# Designing a minibinder for a Micromonosporaceae CBS domain-containing protein

The target is a CBS domain-containing protein from Micromonosporaceae.

Target sequence: MRASDLPGGVTAAARIVGVSLGHRTLAEADHWIQELAPAPVLACTHLVPAPFPHVAISLLTPATFDTEPELRVAADLAAAGPAGRAVRFPGSSRLIGALTVSEILQRSSIARVEVLGSGPADPATIVETDDFVRPQFRSGELVLVTTPAAGGRLVPFERRDPTPCCASH

Starting binder: DEEEYWIRRVEETLRRLAKHMSKEEWKRKIPSIMREIIEQLKEQFSGLSLAELREKLYKEMKKVSKEFFGEEEE

Folding the sequences together gives this model.
């Protein structure tokens, strides 16, 4: 669909925006994303190597964001990248507590739930999300990778990092 | 740092998997498990950073294999 084909009176649609604030950790980037208001439809993190290793962000949003000149290439790479780790995605706010694989697929845009070493997860199996669900894009689909846990349940492979980013340990 | 976090996360995961597998099942599945772990991490690290992390992750896998089954995996 071309922009010229839109009905009259249509407001600007959300678009992919790249942002970098030089976040050194995923936790810092996650925190920044989670404080955005209004919540973006899609927000992903990307590990980028330049100008130094850090976390850049892509957002599907009508908003604009300023990026310092030295970080602009990283922001542009995040905006152009096909892959990413999703922090916000359709239905992400509904992925709370213990949910079956079927419920995760029903409530969100996660296309597949996989178990390391075993392939697709059984739809009836319970995933203990710990309210921390970070699927990744693979070939245009959001995929959540899980591992076995106690009681025949699953947990996401990526789990919340308990180490505070500012701790001096 | 993110590297140390992921090394610990992978070790924890591998230990849980090993507790619930026979030696035969471990030998059969571990190559694909390691490949899947690397694919999961690929999007989070640069190629140079991933190469070093990959080497460390395979060392962790070999340690878990020896601890639970008494053999080193290639």
């Amino acid at each position: 669909m071309r922009a010229s084909d839109l009905p009259g009176g249509v407001t600007a649609a959300a678009r992919i925006v790249g942002v970098s604030l030089g976040h050194r950790t995923l936790a810092e980037a996650d925190h920044w994303i989670q404080e955005l208001a209004p919540a973006p439809v899609l927000a992903c993190t990307h590990l980028v190597p330049a100008p130094f290793p850090h976390v850049a962000i892509s957002l599907l949003t009508p908003a604009t964001f300023d990026t310092e000149p030295e970080l602009r290439v990283a922001a542009d790479l995040a905006a152009a990248g096909p892959a990413g780790r999703a922090v916000r995605f359709p239905g992400s706010s509904r992925l709370i507590g213990a949910l079956t694989v079927s419920e995760i697929l029903q409530r969100s845009s996660i296309a597949r739930v996989e178990v390391l070493g075993s392939g697709p997860a059984d739809p009836a199996t319970i995933v203990e999300t710990d309210d921390f669900v970070r699927p990744q894009f693979r070939s245009g689909e959001l995929v959540l990778v899980t591992t076995p846990a106690a009681g025949g349940r699953l947990v996401p492979f990526e789990r919340r990092d308990p180490t505070p980013c500012c701790a001096s340990h | 740092d993110e590297e140390e976090y992921w090394i610990r996360r992978v070790e924890e995961t591998l230990r849980r998997l090993a507790k619930h597998m026979s030696k035969e099942e471990w030998k059969r599945k571990i190559p694909s498990i390691m490949r899947e772990i690397i694919e999961q991490l690929k999007e989070q690290f640069s190629g140079l950073s991933l190469a070093e992390l990959r080497e460390k992750l395979y060392k962790e896998m070999k340690k878990v294999s020896k601890e639970f089954f008494g053999e080193e995996e290639e």

All structures and binding effects described here are computed predictions, not measurements.

## The first helix and its neighbours

The first variant puts arginine in place of the binder's Glu12 (first helix) and glycine in place of Gln44 (second helix), which is predicted to impair binding. Glu12 forms a salt bridge with the target's Arg159, whereas arginine brings a like charge and finds no lasting partner. Gly44 trades packing against the target's Leu47 for a backbone hydrogen bond. Either substitution could be responsible, and neither is kept.

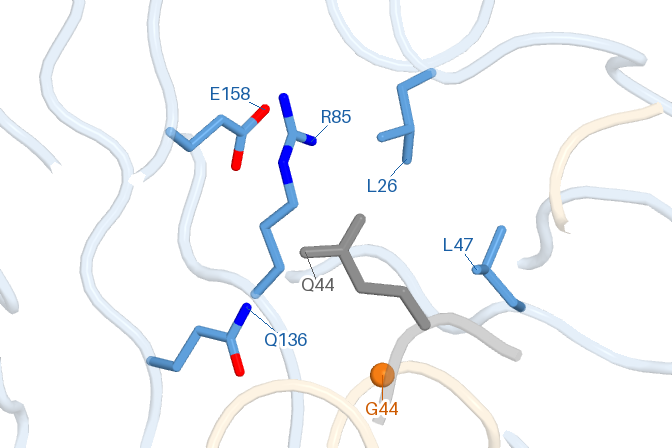
Glycine in place of Gln44 with target Leu47 and Gln136; close-ups show old side chains gray, new ones orange and target residues blue. Here and below, any dashes link polar atoms that lie close in one sampled model; the text goes by what most predictions agree on, which may be fewer bonds.

With glutamine in place of Arg9 and arginine in place of Ser32, predicted affinity improves greatly. Arg9 lies close to the target's Arg159, positive against positive. Neutral Gln9 hydrogen-bonds to that residue's backbone and packs against neighbouring Glu158, plausibly relieving repulsion. On the second helix, Arg32 reaches the target's Gly117 and Ser118, where serine only grazes Gly117. The binder also shifts, so credit cannot be divided. This becomes the working design.

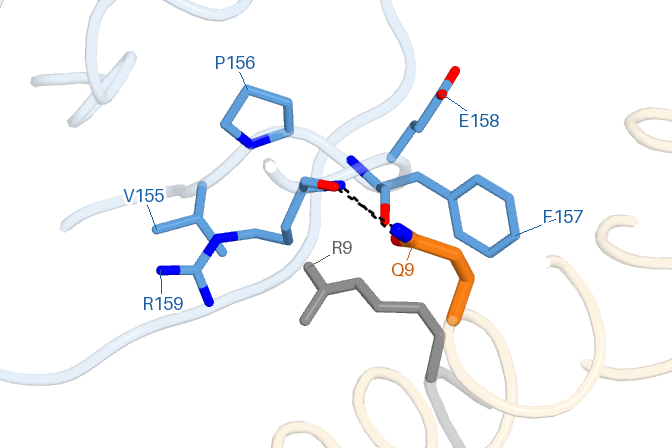
Glutamine in place of Arg9, with target Phe157, Glu158 and Arg159.

Following substitution of tryptophan for Arg8 and arginine for Glu12, the complex shows essentially unchanged predicted binding. Trp8 replaces a salt bridge to the target's Asp161 with packing against Asp161 and Pro162. Glu12 has already lost its salt bridge in the working design, which may explain why reversing its charge is now tolerated. The working design stands.

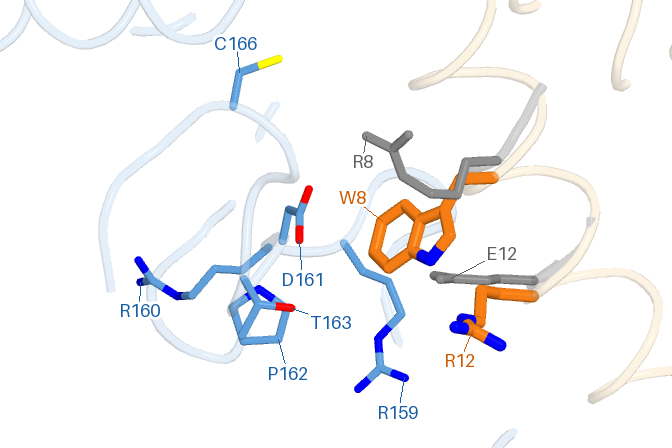
Tryptophan and arginine in place of Arg8 and Glu12, with target Arg159, Asp161 and Pro162.

With leucine in place of Tyr5 and asparagine in place of the binder's loop residue Leu48, the modelled complex seems more loosely bound. Tyr5 rests against the target's Leu26, Glu158 and Asp161 and hydrogen-bonds to Glu158; the shorter leucine merely brushes Asp161. Position 48 has little contact either way, making the missing ring the likelier cause. Both substitutions are dropped.

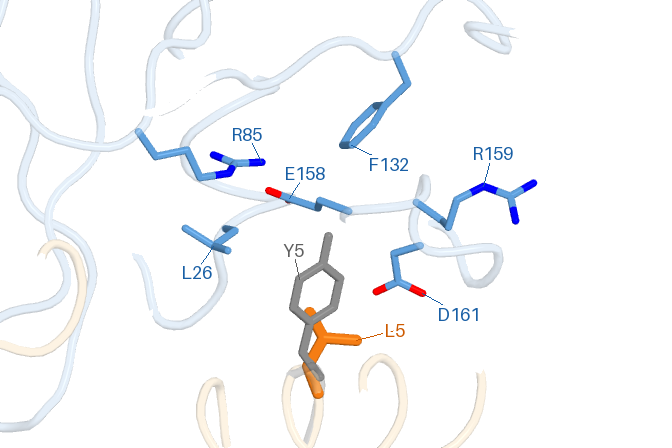
Leucine in place of Tyr5, with target Leu26, Glu158 and Asp161.

Leucine in place of Gln9, together with phenylalanine in place of Glu43, is expected to weaken binding. Leucine's side chain cannot hydrogen-bond to the target's Arg159 backbone, and the binder's Tyr5 also loses its hold on target Leu26 and Glu158. New packing between Phe43, on the second helix, and the target's Leu47 apparently fails to compensate. The pair is set aside.

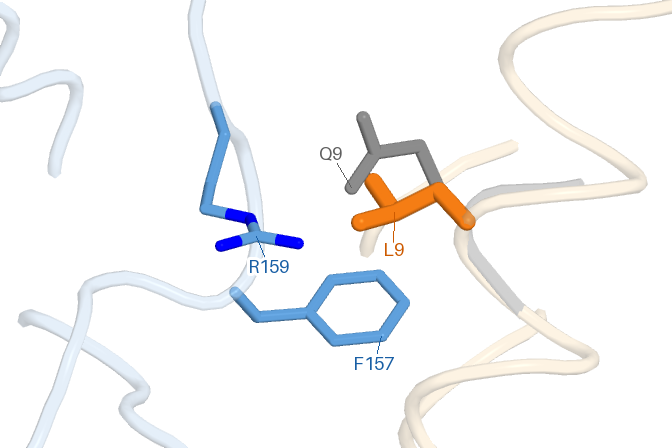
Leucine in place of Gln9, with target Phe157 and Arg159 and the old binder laid onto the new pose.

## Around the target's Leu26 and Phe157

For glycine in place of Trp6 and isoleucine in place of Leu17, predicted affinity falls far below the working design's. Trp6 spans the target's Leu26, Phe157 and Glu158. Glycine leaves that surface uncovered and tends to destabilize helices, and neighbouring Tyr5 loses contacts too. Ile17 only skims the target's Pro148, which leucine packs against. Losing the tryptophan looks the larger injury, and neither substitution is kept.

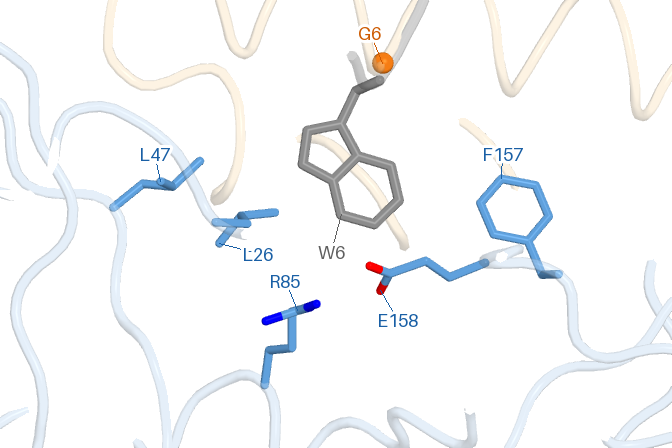
Glycine in place of Trp6, with target Leu26, Phe157 and Glu158.

Following introduction of glutamine in place of Trp6 and aspartate in place of Gln40, the complex shows severely impaired predicted binding. Gln6 suits a helix but hardly reaches the target's Leu26, suggesting that the broad ring itself matters. On the second helix, Asp40 gives up contacts with the target's Gln136, Val145 and Phe157 for a salt bridge to Arg138. This variant is also discarded.

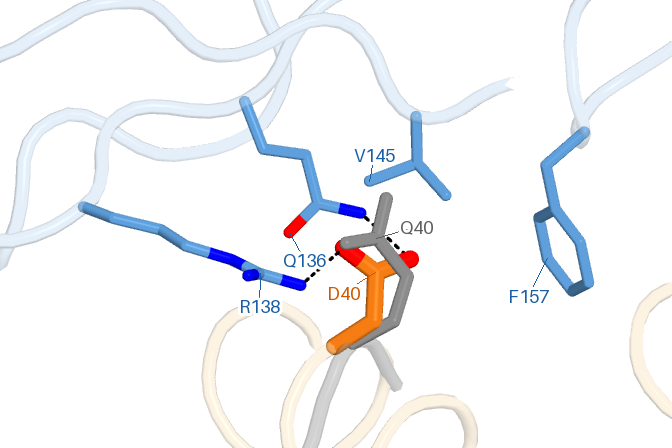
Aspartate in place of Gln40, with target Gln136, Arg138, Val145 and Phe157.

With isoleucine in place of Tyr5 and asparagine in place of Arg16, the modelled complex seems less tightly bound. The binder shifts, and Ile5 meets the target's Pro162 instead of tyrosine's partners. Arg16 hydrogen-bonds to the target's Thr147 and lies along Val155 and Arg159; the shorter asparagine bonds only to Pro148's backbone. Either loss could matter, and neither substitution is adopted.

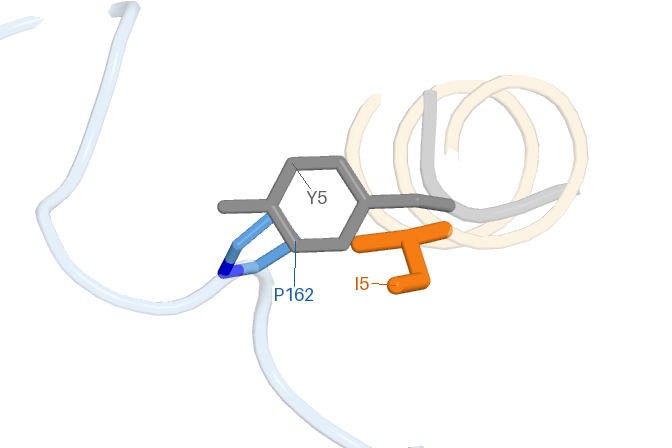
Isoleucine in place of Tyr5, with target Pro162 and the old binder laid onto the new pose.

Alanine in place of Thr13, with lysine in place of Met21, is predicted to improve binding. Ala13 packs against the target's Phe157 just as threonine does, and the binder's Leu17 now reaches target Leu116. A smaller, helix-favoring residue may let the first helix settle better, though the contacts do not establish this. Position 21, in a loop, stays clear of the target. Both substitutions enter the working design.

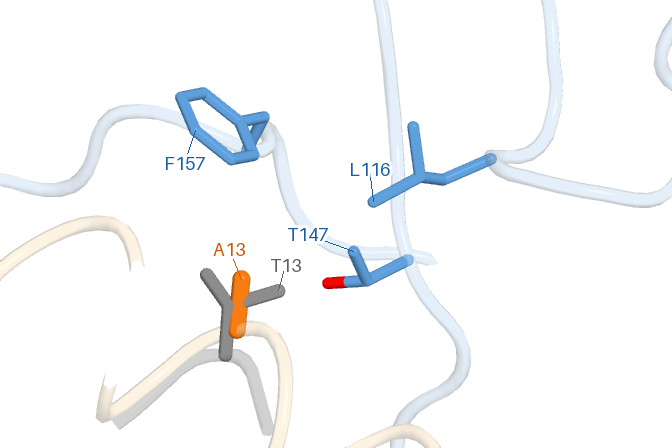
Alanine in place of Thr13, with target Leu116, Thr147 and Phe157.

## Beside the target's Leu116

For isoleucine in place of Leu17 and valine in place of Ile33, predicted affinity holds level. Both positions still pack against the target's Leu116, while Ile17 exchanges Pro148 for Thr147. This patch seems to accept similar hydrophobic shapes, which points further toward Trp6 as the cause of the earlier loss involving Ile17. The working design stays.

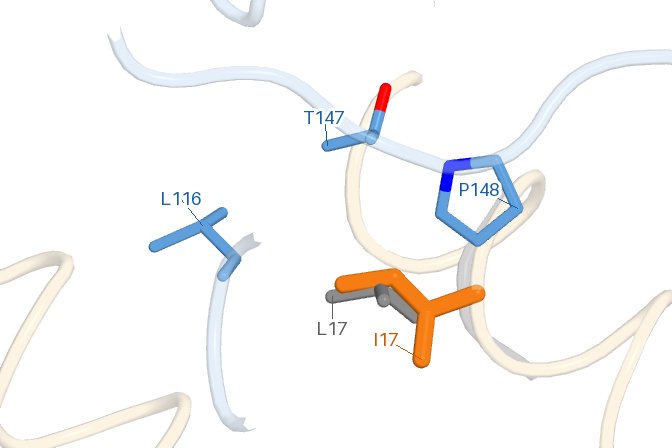
Isoleucine in place of Leu17, with target Leu116, Thr147 and Pro148.

Following substitution of leucine for Glu11 and glutamate for Ile37, the complex shows impaired predicted binding. Position 11 has no lasting target contact. Glu37 still meets the target's Leu116 and adds a hydrogen bond to Gly117's backbone, but the binder's Arg32 loses its packing. Placing a charge against a hydrophobic side chain may cost more than the bond returns. The pair is dropped.

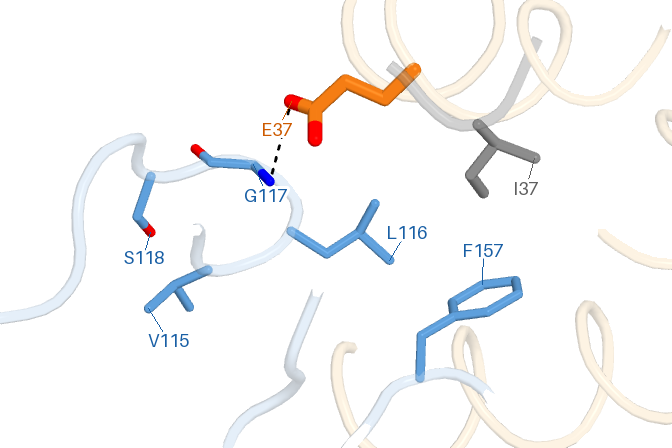
Glutamate in place of Ile37, with target Leu116, Gly117 and Ser118.

## The edges of the interface

With glycine in place of Arg8 and isoleucine in place of Lys29, the modelled complex seems just as tightly bound. The salt bridge to the target's Asp161 disappears, as does Lys29's faint contact with target Gly117 and Ser118. Exposed salt bridges often contribute little because water competes for both charges. Nothing is carried forward.

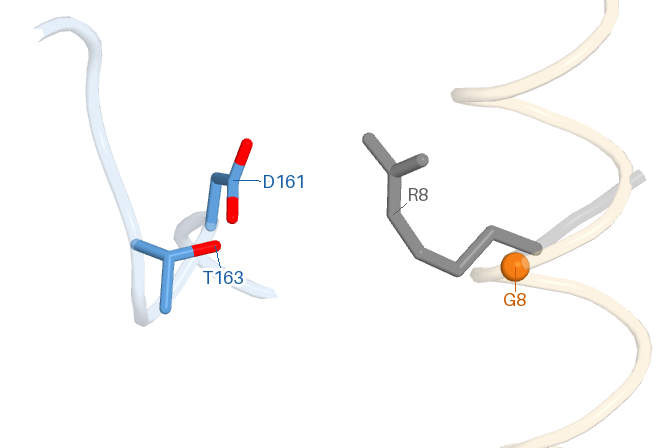
Glycine in place of Arg8, with target Asp161 and Thr163.

Glycine in place of Arg8, now with glutamine in place of His20, is expected to make no difference to binding. The Asp161 bridge again goes. At the end of the first helix, Gln20 keeps histidine's packing against the target's Pro148 but loses its contacts with Ala149, including a hydrogen bond. Those appear dispensable, and the working design remains.

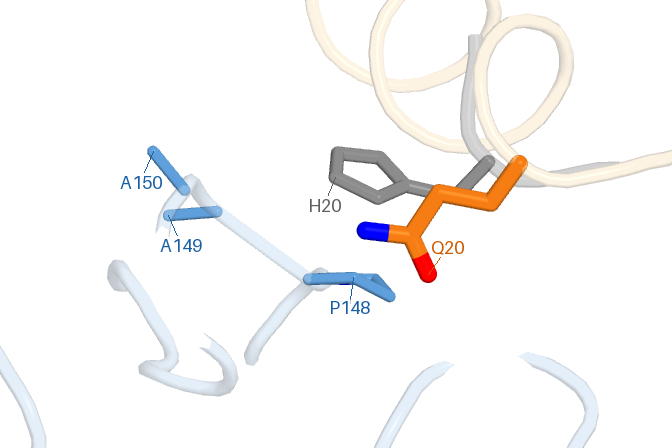
Glutamine in place of His20, with target Pro148 and Ala149.

For phenylalanine in place of Val10 and aspartate in place of Gln40, predicted affinity is retained. Position 10 only grazes the target's Phe157 with either side chain. Asp40 again exchanges packing for a salt bridge to target Arg138. Its tolerance here suggests that losing Trp6 drives the earlier large drop, although the background differs. Neither substitution is taken up.

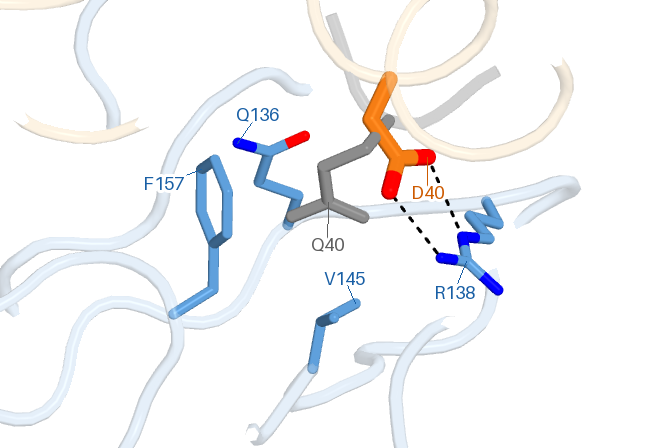
Aspartate in place of Gln40, with target Gln136, Arg138, Val145 and Phe157.

Following introduction of glycine in place of Arg8 and glutamine in place of Glu25, the complex shows unchanged predicted binding. Position 25, on the second helix, does not engage the target, and the bridge to target Asp161 once more seems expendable. The working design stands.

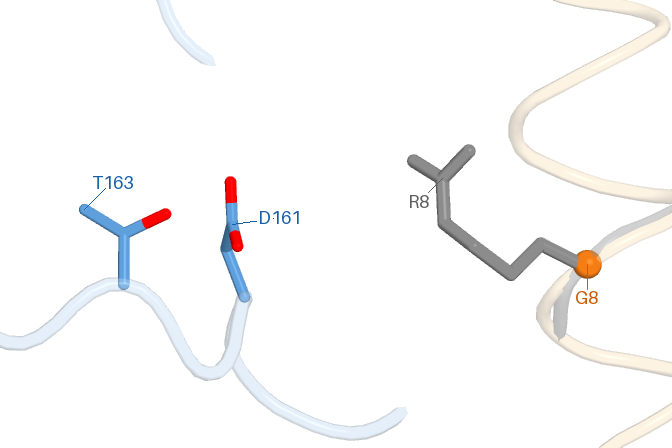
Glycine in place of Arg8, with target Asp161 and Thr163.

With glutamine in place of Glu25 and lysine in place of Gln44, the modelled complex seems about as tightly bound. Gln25 remains out of contact, while Lys44 hydrogen-bonds to the target's Gln136 instead of packing against it. The exchange looks even and is not adopted.

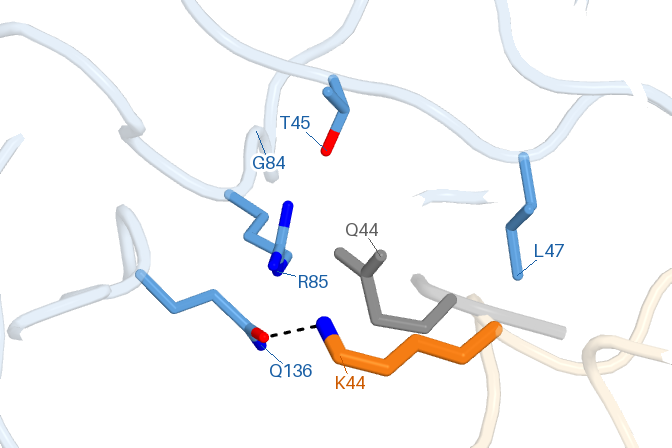
Lysine in place of Gln44, with target Leu47 and Gln136.

Lysine in place of Arg8, with proline in place of Ser46, is predicted to leave binding as it is. Lysine preserves the charge and the bridge to the target's Asp161. In the binder's loop, Pro46 packs against target Leu47, replacing serine's hydrogen bond to its backbone. Neither is kept.

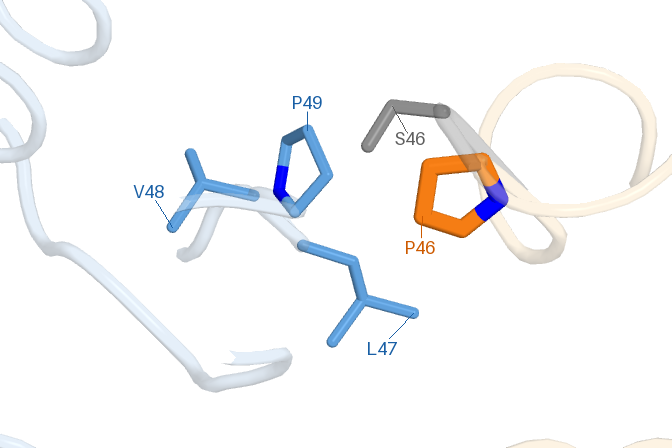
Proline in place of Ser46, with target Leu47, Val48 and Pro49.

For phenylalanine in place of both Tyr5 and Arg8, predicted affinity matches the working design's. Phe8 makes no lasting contact. Phe5 loses the hydrogen bond to the target's Glu158 but still packs against Leu26, Glu158 and Asp161. Set beside the leucine and isoleucine variants, this suggests the ring matters more than its hydroxyl. The working design is unchanged.

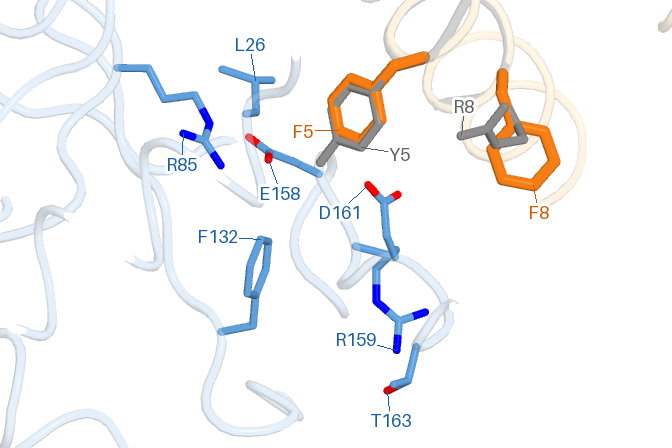
Phenylalanine in place of Tyr5 and Arg8, with target Leu26, Glu158 and Asp161.

## What the target asks of a binder

The best design carries Gln9, Ala13, Lys21 and Arg32. Its modelled interface is confident, and it is predicted to bind far better than the starting binder.

Final binder: DEEEYWIRQVEEALRRLAKHKSKEEWKRKIPRIMREIIEQLKEQFSGLSLAELREKLYKEMKKVSKEFFGEEEE

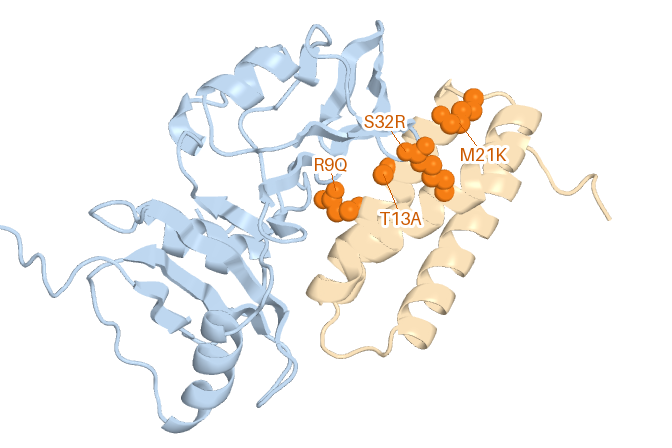
The final complex, with the target pale blue, the binder pale orange and side chains that differ from the start as orange spheres.

The predictions favor tryptophan at binder position 6, covering the target's Leu26, Phe157 and Glu158, with an aromatic ring beside it at 5. They favor neutral, hydrogen-bonding glutamine at 9 near target Arg159, a long arginine at 16 reaching Thr147, small alanine at 13 against Phe157, and arginine at 32 along Gly117 and Ser118. Hydrophobic residues suit positions 17, 33 and 37 around the target's Leu116. Because substitutions come in pairs, each individual preference is an inference.

Binder positions 8, 20, 25, 29, 40 and 46 appear tolerant. The predictions argue against removing the rings at 5 and 6, placing arginine or leucine at 9, shortening Arg16, or introducing a negative charge at 37.